# Binding a helical face and a strand edge on RuvC

A binder at this site has to satisfy two kinds of chemistry at once. One part is an exposed strand edge, whose backbone offers hydrogen bonds. The other is a largely helical face where nonpolar and aromatic side chains lie among glutamates, so covering greasy surface means working beside charge. The target is bacterial RuvC, the endonuclease that resolves Holliday junctions, and the binder is a 67-residue miniprotein.

Target sequence: MLKQTERILAIDPGAREMGVVVLEDTDLIYHGVKNLKTFRPEAELKKAVTQILSKLIVEYDVKTMVVENGWFSQESSPLFRTCFDTVQEVGRKRRRRLAIYAPKTIRKFICGDGKATKKRTARILATQYPELEIYLEQNYRWKEKYWLNVFDALAAGLTHVRQQENHLR

Starting binder: MVLEVLRLAFKLFVEENPDSKPEGIDVYPPDNGIATITFYLPSSIWRYSITVDGDKIVKVKKKVEKR

Structure prediction before any mutation:
């Protein structure tokens, strides 16, 4: 059976912000950040997240969705859980694979330290993907923490890619 | 080169919208020589298409859609 490169949609879900990336192997072929703050009530949040992810799944023929398991984190709120559950629902409805990774697993793979900070993760990833420096530059008035969600999404996606590489030996 | 493309798109957006914070950003790095960067504002969508040939930027298009 011939190996085919598959495209991965990796998501950093949230109640107010969402980071998304598409990877083909380790190539970063799409990245984006979304402000979800205005999508209320919960039904509007579900609709917005569904539309965002479905568009990317169709555009790139995504085979696998990857998400960090934030269910037990201090960030886990009812609206966060709605976003997280919507990611899973989109995957199920569109019959795509879903890979879920613990935060410590992701941090250990990316930083070598399961206790690494989001700031350290972003710096390591911007070294590996220099285009992401655009999100770290200080010359924009509107720079906010949620622009960093792209790094968390990428970290999850790369963790999945690296785990899949072990199957080629 | 991809960072240079992104910097141009961000610069143009900020010059035309100096006090606006985008609700979202979509980045499609160059694929077959064309990169697309989209900035979402509440009432409009600003799309920059940047064409590269080798290491040179050769074309910039802007499209603004009311929403």
């Amino acid at each position: 059976m011939l190996k085919q490169t598959e495209r991965i949609l990796a998501i950093d879900p949230g109640a107010r912000e969402m980071g998304v990336v598409v990877l083909e192997d380790t190539d970063l072929i799409y990245h984006g950040v979304k402000n979800l703050k205005t999508f209320r009530p919960e039904a509007e949040l579900k609709k917005a997240v569904t539309q965002i992810l479905s568009k990317l799944i169709v555009e790139y023929d995504v085979k696998t969705m990857v998400v960090e398991n934030g269910w037990f984190s201090q960030e886990s709120s009812p609206l966060f859980r709605t976003c997280f559950d919507t990611v899973q629902e989109v995957g199920r409805k569109r019959r795509r694979r879903l890979a879920i990774y613990a935060p410590k697993t992701i941090r250990k793979f990316i930083c070598g330290d399961g206790k690494a900070t989001k700031k350290r993760t972003a710096r390591i990833l911007a070294t590996q993907y220099p285009e992401l420096e655009i999100y770290l530059e200080q010359n924009y008035r509107w720079k906010e923490k949620y622009w960093l969600n792209v790094f968390d999404a990428l970290a999850a996606g790369l963790t999945h890619v690296r785990q899949q590489e072990n199957h080629l030996r | 080169m991809v960072l240079e493309v992104l910097r141009l798109a961000f610069k143009l957006f900020v010059e035309e919208n100096p006090d606006s914070k985008p609700e979202g950003i979509d980045v499609y790095p160059p694929d077959n020589g064309i990169a697309t960067i989209t900035f979402y504002l509440p009432s409009s969508i600003w799309r920059y298409s940047i064409t590269v040939d080798g290491d040179k930027i050769v074309k910039v298009k802007k499209k603004v859609e009311k929403r």

All structures and outcomes here come from computational prediction, and none from an assay.

The binder's first helix lies across target E131, I134 and W142. A loop then leads into its first strand, which pairs with target H31, V33 and N35. Changes always refer to the binder, and each mutant is built on and compared with the baseline, the best design so far.

## The first helix and the paired strand

The first mutant combines R7L and D19E. Helix residue R7 forms a salt bridge with target E137, while D19, in the loop, only grazes target R141. Computed binding goes down sharply. E19 remains peripheral, L7 merely brushes target I134, and binder L3 loses target E133 and I134. The missing charge pair is the likelier cause.

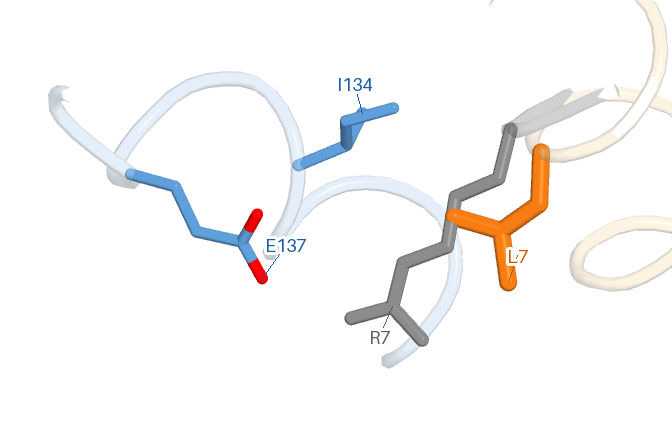
R7L near target I134 and E137, with the old side chain gray, the new one orange and target residues blue. Only one of the repeated predictions is pictured each time, with dashes for its possible hydrogen bonds; only those that persist from model to model count as bonds in the text.

L3K and D26Y alter both parts of the interface. L3 rests against target E131, E133 and I134; strand residue D26 hydrogen-bonds to target Y30 and pairs with target K34. The mutant is predicted to destabilize the complex greatly. K3 gains a salt bridge to E133 but leaves I134, and Y26 covers Y30 and K34 without the aspartate's polar bonds, a plausible cost.

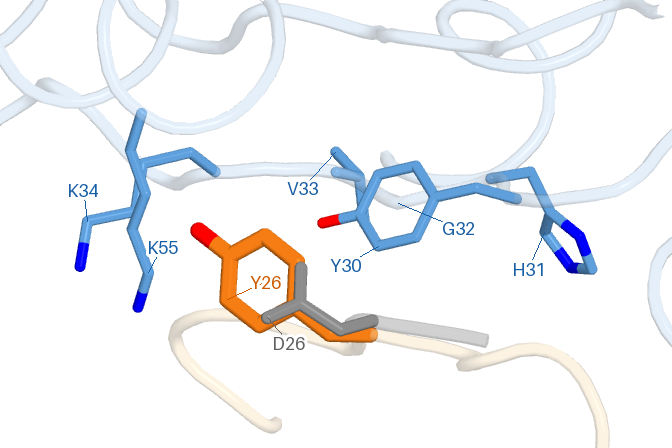
D26Y beside target Y30, G32 and K34.

Next come L6Q, at a helix leucine lying on target E131 and I134, and S20F, at a loop serine just reaching target W142. Computed binding goes down. Q6 hydrogen-bonds to target H31 and the E131 backbone but releases I134, and F20 adds little. The new bonds may not repay the loss of nonpolar burial.

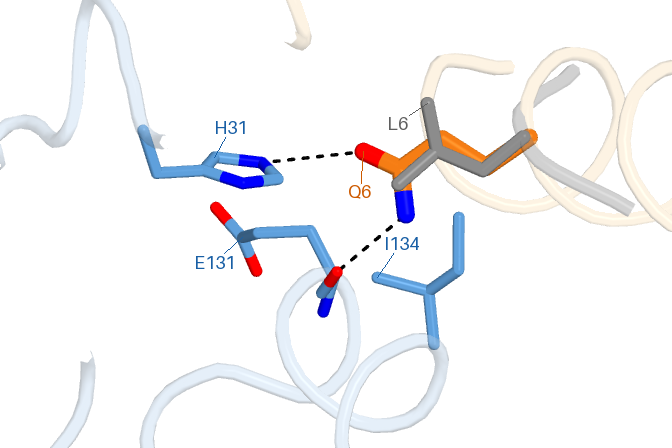
L6Q among target H31, E131 and I134.

V2R replaces a helix contact with target E131, while D26S removes the charge facing target K34. Together they are predicted to destabilize the complex. R2 finds no steady partner, and S26 hydrogen-bonds to target Y30 and K34 but cannot form a salt bridge. Either loss could be responsible.

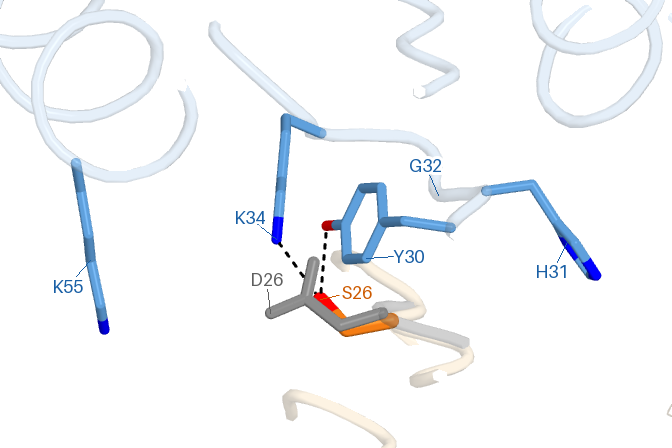
D26S beside target Y30 and K34.

L3W, R7I, D26R and V27E together replace the leucine on target I134, the partners of target E137 and K34, and a strand valine resting on target H31. Computed binding drops steeply. The model cannot place this mutant reliably, so explanations are tentative, but both acid–base pairs are removed and R26 would face a like charge.

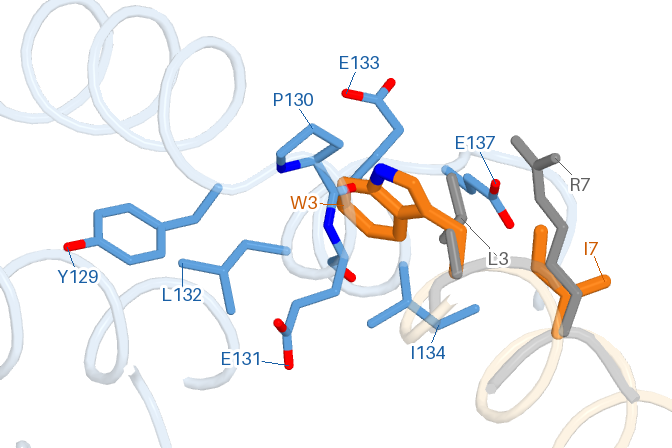
L3W and R7I, overlaid on the earlier pose, near target E131, E133, I134 and E137.

## The loop and its flanks

L3H revisits the leucine beside target E131 and I134, and K21M replaces a loop lysine that touches target W142 and pairs with target E144. Computed binding is essentially unchanged, and the baseline stays. H3 lies on target P130 and E131, and M21 on target R141 and W142. Either the lost contacts matter little or the new ones compensate.

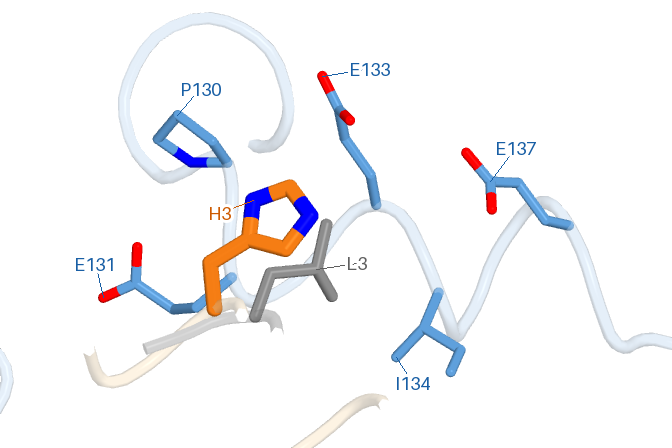
L3H near target P130, E131 and I134.

V14K changes a helix residue lying on target Y140 and W142, and P22V a loop residue against target W142 and W147. The pair is predicted to stabilize the complex, and both changes enter the baseline. K14 hydrogen-bonds to target Q138 while keeping W142 contact. V22 retains W142 and the backbone bond to target Y146, and binder K21 disengages. Lysine may suit this rim by combining a nonpolar stem with a polar tip, though valine could equally explain the gain.

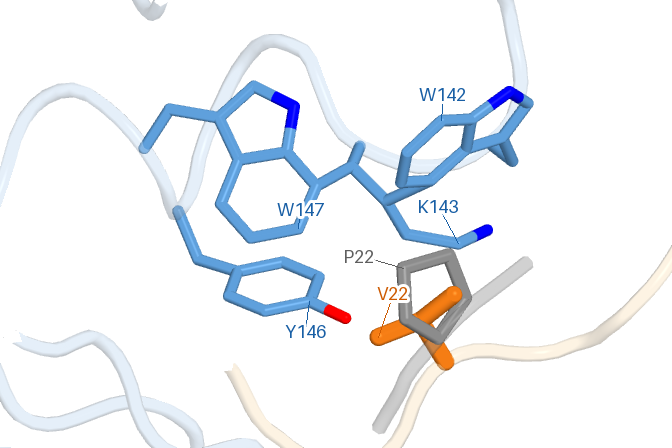
P22V beside target W142, Y146 and W147.

## Side chains along the strand and helix

I25L and Y28A both fall in the paired strand. I25 sits against target V33 and W147, while Y28 lies on target Y30, E59 and Y60 and hydrogen-bonds to E59. Computed binding goes down markedly. L25 keeps its backbone pairing but trades side-chain contact with V33 for target Y135, and A28 loses E59. Losing isoleucine's strand-favoring β-branch may contribute, as may the truncation at 28.

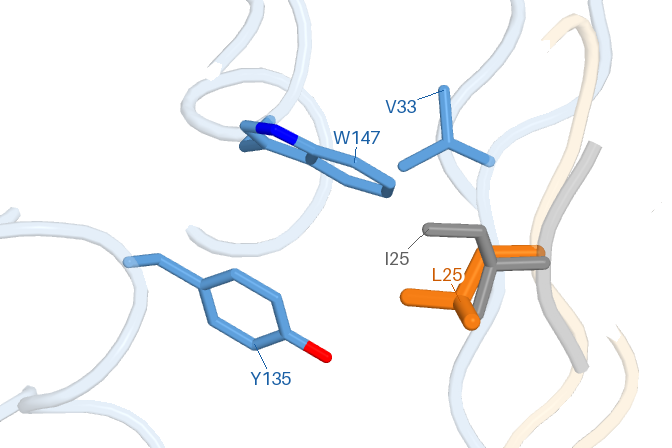
I25L among target V33, Y135 and W147.

R7K, F10L, E23D and P29D alter, respectively, the salt bridge to target E137, a ring on target I134 and Q138, a backbone partner of target N35, and a contact with target I29. The predicted destabilization is large. No dependable binding arrangement emerges, so the cause is unresolved, although the first three substitutions all shorten side chains while looking conservative.

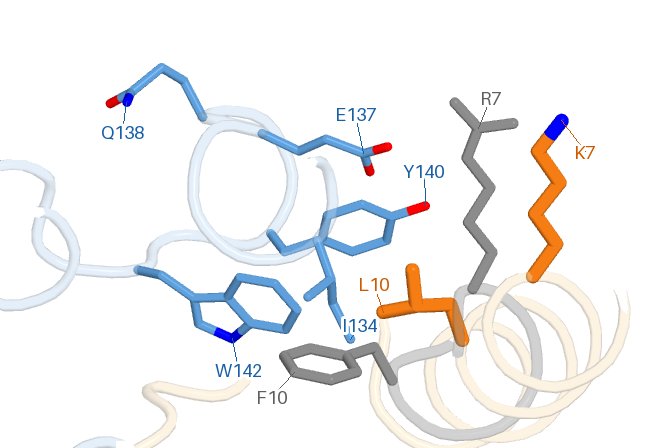
F10L and R7K near target I134, E137, Q138 and W142.

V2K, at the contact with target E131, accompanies D26V, V27S and Y28F, in the stretch facing target K34, H31 and E59. Computed binding falls heavily, and the mutant's position on the target is uncertain. Removing both the aspartate's charge and the tyrosine's hydroxyl may leave the strand short of polar anchors.

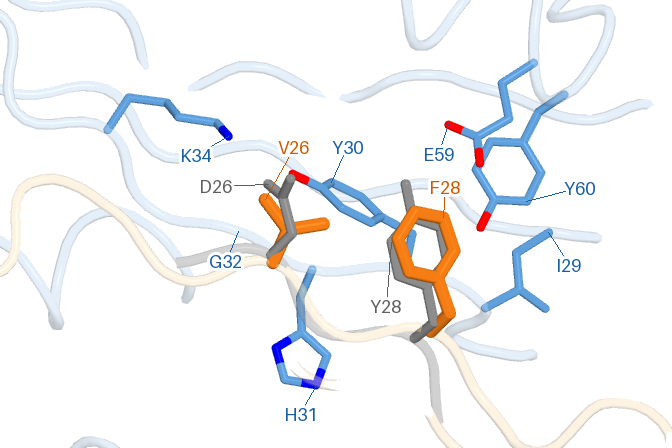
Y28F and D26V, overlaid on the earlier pose, near target Y30, K34, E59 and Y60.

E23A trims the residue whose backbone pairs with target N35, and D26E lengthens the acid facing target Y30 and K34. These are predicted to destabilize the complex severely. Again no reliable placement is found. Because position 26 stays acidic, its reach may matter, or alanine may support the strand poorly.

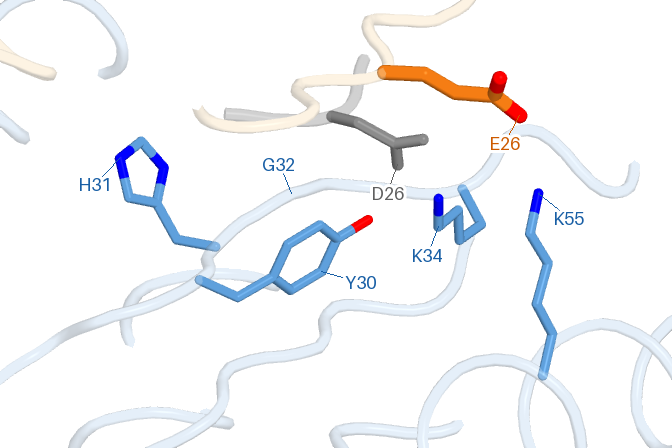
D26E near target Y30 and K34.

K21D changes a loop residue that now has no steady target contact, and Y28K replaces the tyrosine on target Y30, E59 and Y60. Computed binding goes up, and both changes are carried forward. D21 remains unengaged, while K28 gives up the aromatic packing and forms a salt bridge with E59. That charge pair is the likeliest explanation, though an indirect effect of D21 is possible.

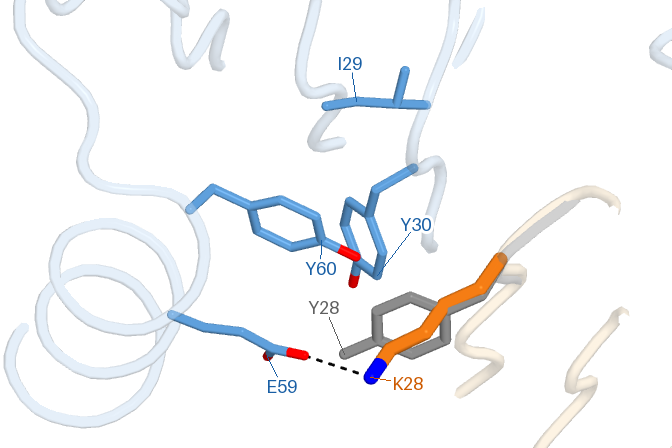
Y28K near target Y30, E59 and Y60.

R7L returns, again replacing the partner of target E137, now with F13L at a helix residue touching target W142. Computed binding goes down substantially. L13 keeps W142 contact and L7 settles against target I134, but binder L3 again loses target E133 and I134. The recurrence suggests that arginine helps seat the helix.

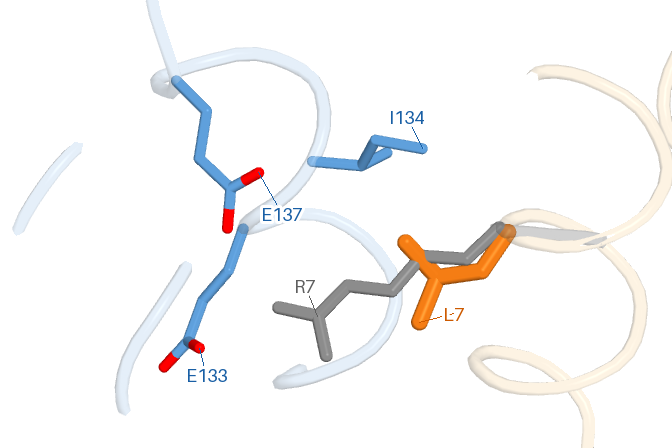
R7L near target E133, I134 and E137.

E23S and D26E revisit the strand residues facing target N35 and K34; the backbone of E23 also bonds to target Y146 in this baseline. A large destabilization is predicted. S23 keeps the N35 pairing and E26 keeps its bonds to target Y30 and K34, yet the Y146 bond disappears and binder I25 slips off target V33. Small shifts in geometry may be responsible, but the contacts explain little of so large a drop.

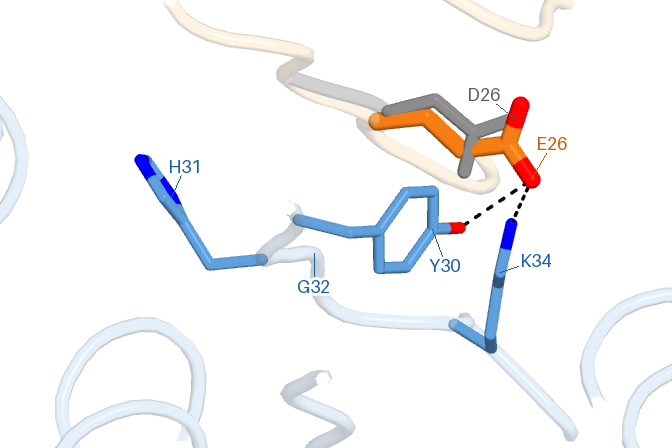
D26E beside target Y30, G32 and K34.

Another mutant carries L3Y, D21N, E23I and I25T. L3 touches target E131, E133 and I134, D21 is free, E23 bonds to target N35 and Y146, and I25 rests on target V33 and W147. Computed binding declines steeply. Y3 reaches target E137 but leaves I134, N21 stays free, and I23 loses Y146. T25 adds hydrogen bonds but no longer packs against V33, so polar gains may again fail to offset lost burial.

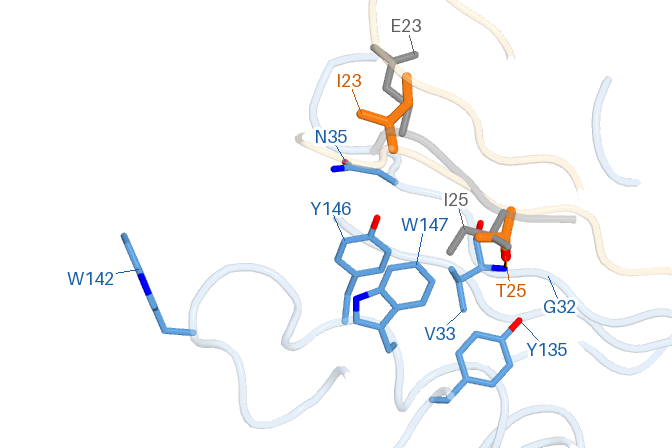
I25T and E23I near target V33, N35, Y146 and W147.

## The helical face and the periphery

F10Y adds a hydroxyl to the ring lying on target I134, Q138 and W142, and P18V changes a loop residue without steady target contact. The mutant is predicted to destabilize the complex strongly. The binder shifts: Y10 hydrogen-bonds to Q138 and leaves W142, and binder V2 and L3 lose target E131. The hydroxyl may displace the helix, or V18, still unengaged, may alter the loop.

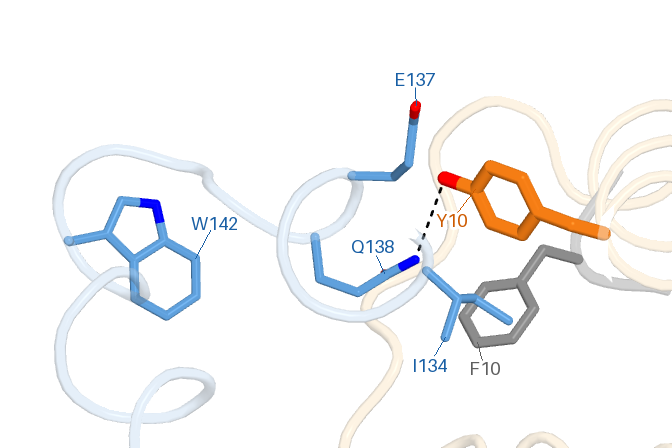
F10Y among target I134, E137, Q138 and W142.

V2T, K11D, Y40Q and K66P lie at the margins. V2 touches target E131, Y40 in the second strand skims target K34, and K11 and K66 have no steady target partners. Computed binding goes up, and all four changes are kept. T2 retains E131, the other three make no lasting target contact, and binder K14 loses its bond to target Q138. The contacts do not explain the gain.

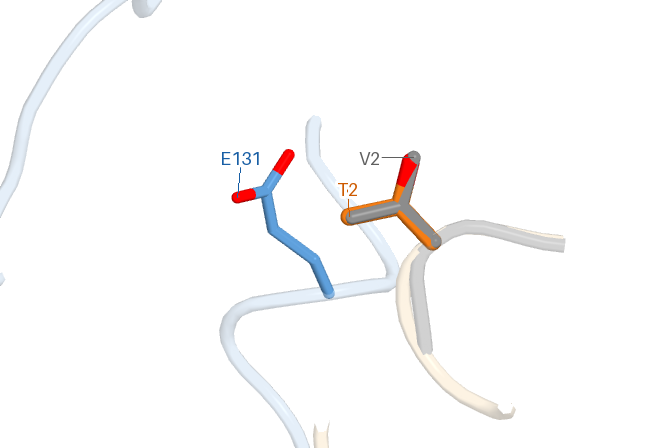
V2T beside target E131.

## The assembled interface

The best design carries V2T, K11D, V14K, K21D, P22V, Y28K, Y40Q and K66P. Its interface is modelled with confidence, and its computed binding is far above that of the starting design.

Final binder: MTLEVLRLAFDLFKEENPDSDVEGIDVKPPDNGIATITFQLPSSIWRYSITVDGDKIVKVKKKVEPR

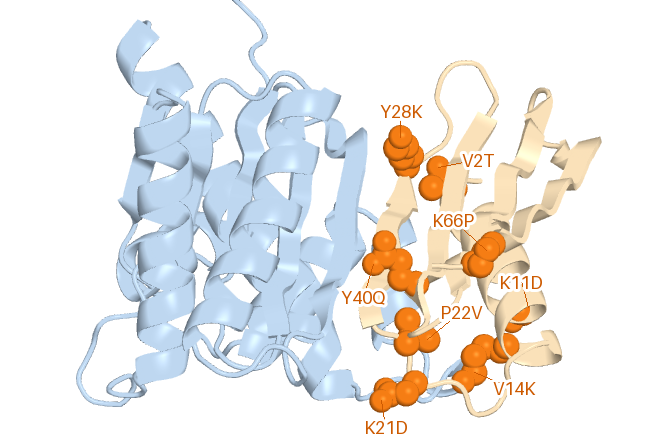
The final complex, with the target pale blue, the binder pale orange and side chains that differ from the start as orange spheres.

## What the site favors

Every mutant combines changes, so preferences at single positions are inferences. The predictions favor a strand paired through binder positions 23, 25 and 27, with glutamate kept at 23, isoleucine at 25 against target V33 and W147, and valine at 27 on target H31. They also favor complementary charges: R7 for target E137, the short acid D26 for target Y30 and K34, and K28 for target E59.

On the helical face, the predictions favor nonpolar L6 and F10 over target I134, with F10, F13, K14 and V22 gathered around target W142. Leucine suits position 3, though histidine appears tolerable, and position 21 needs no target contact. They disfavor replacing R7, D26 or E23, even with similar residues, and trading buried nonpolar contacts at 6, 10 or 25 for extra hydrogen bonds.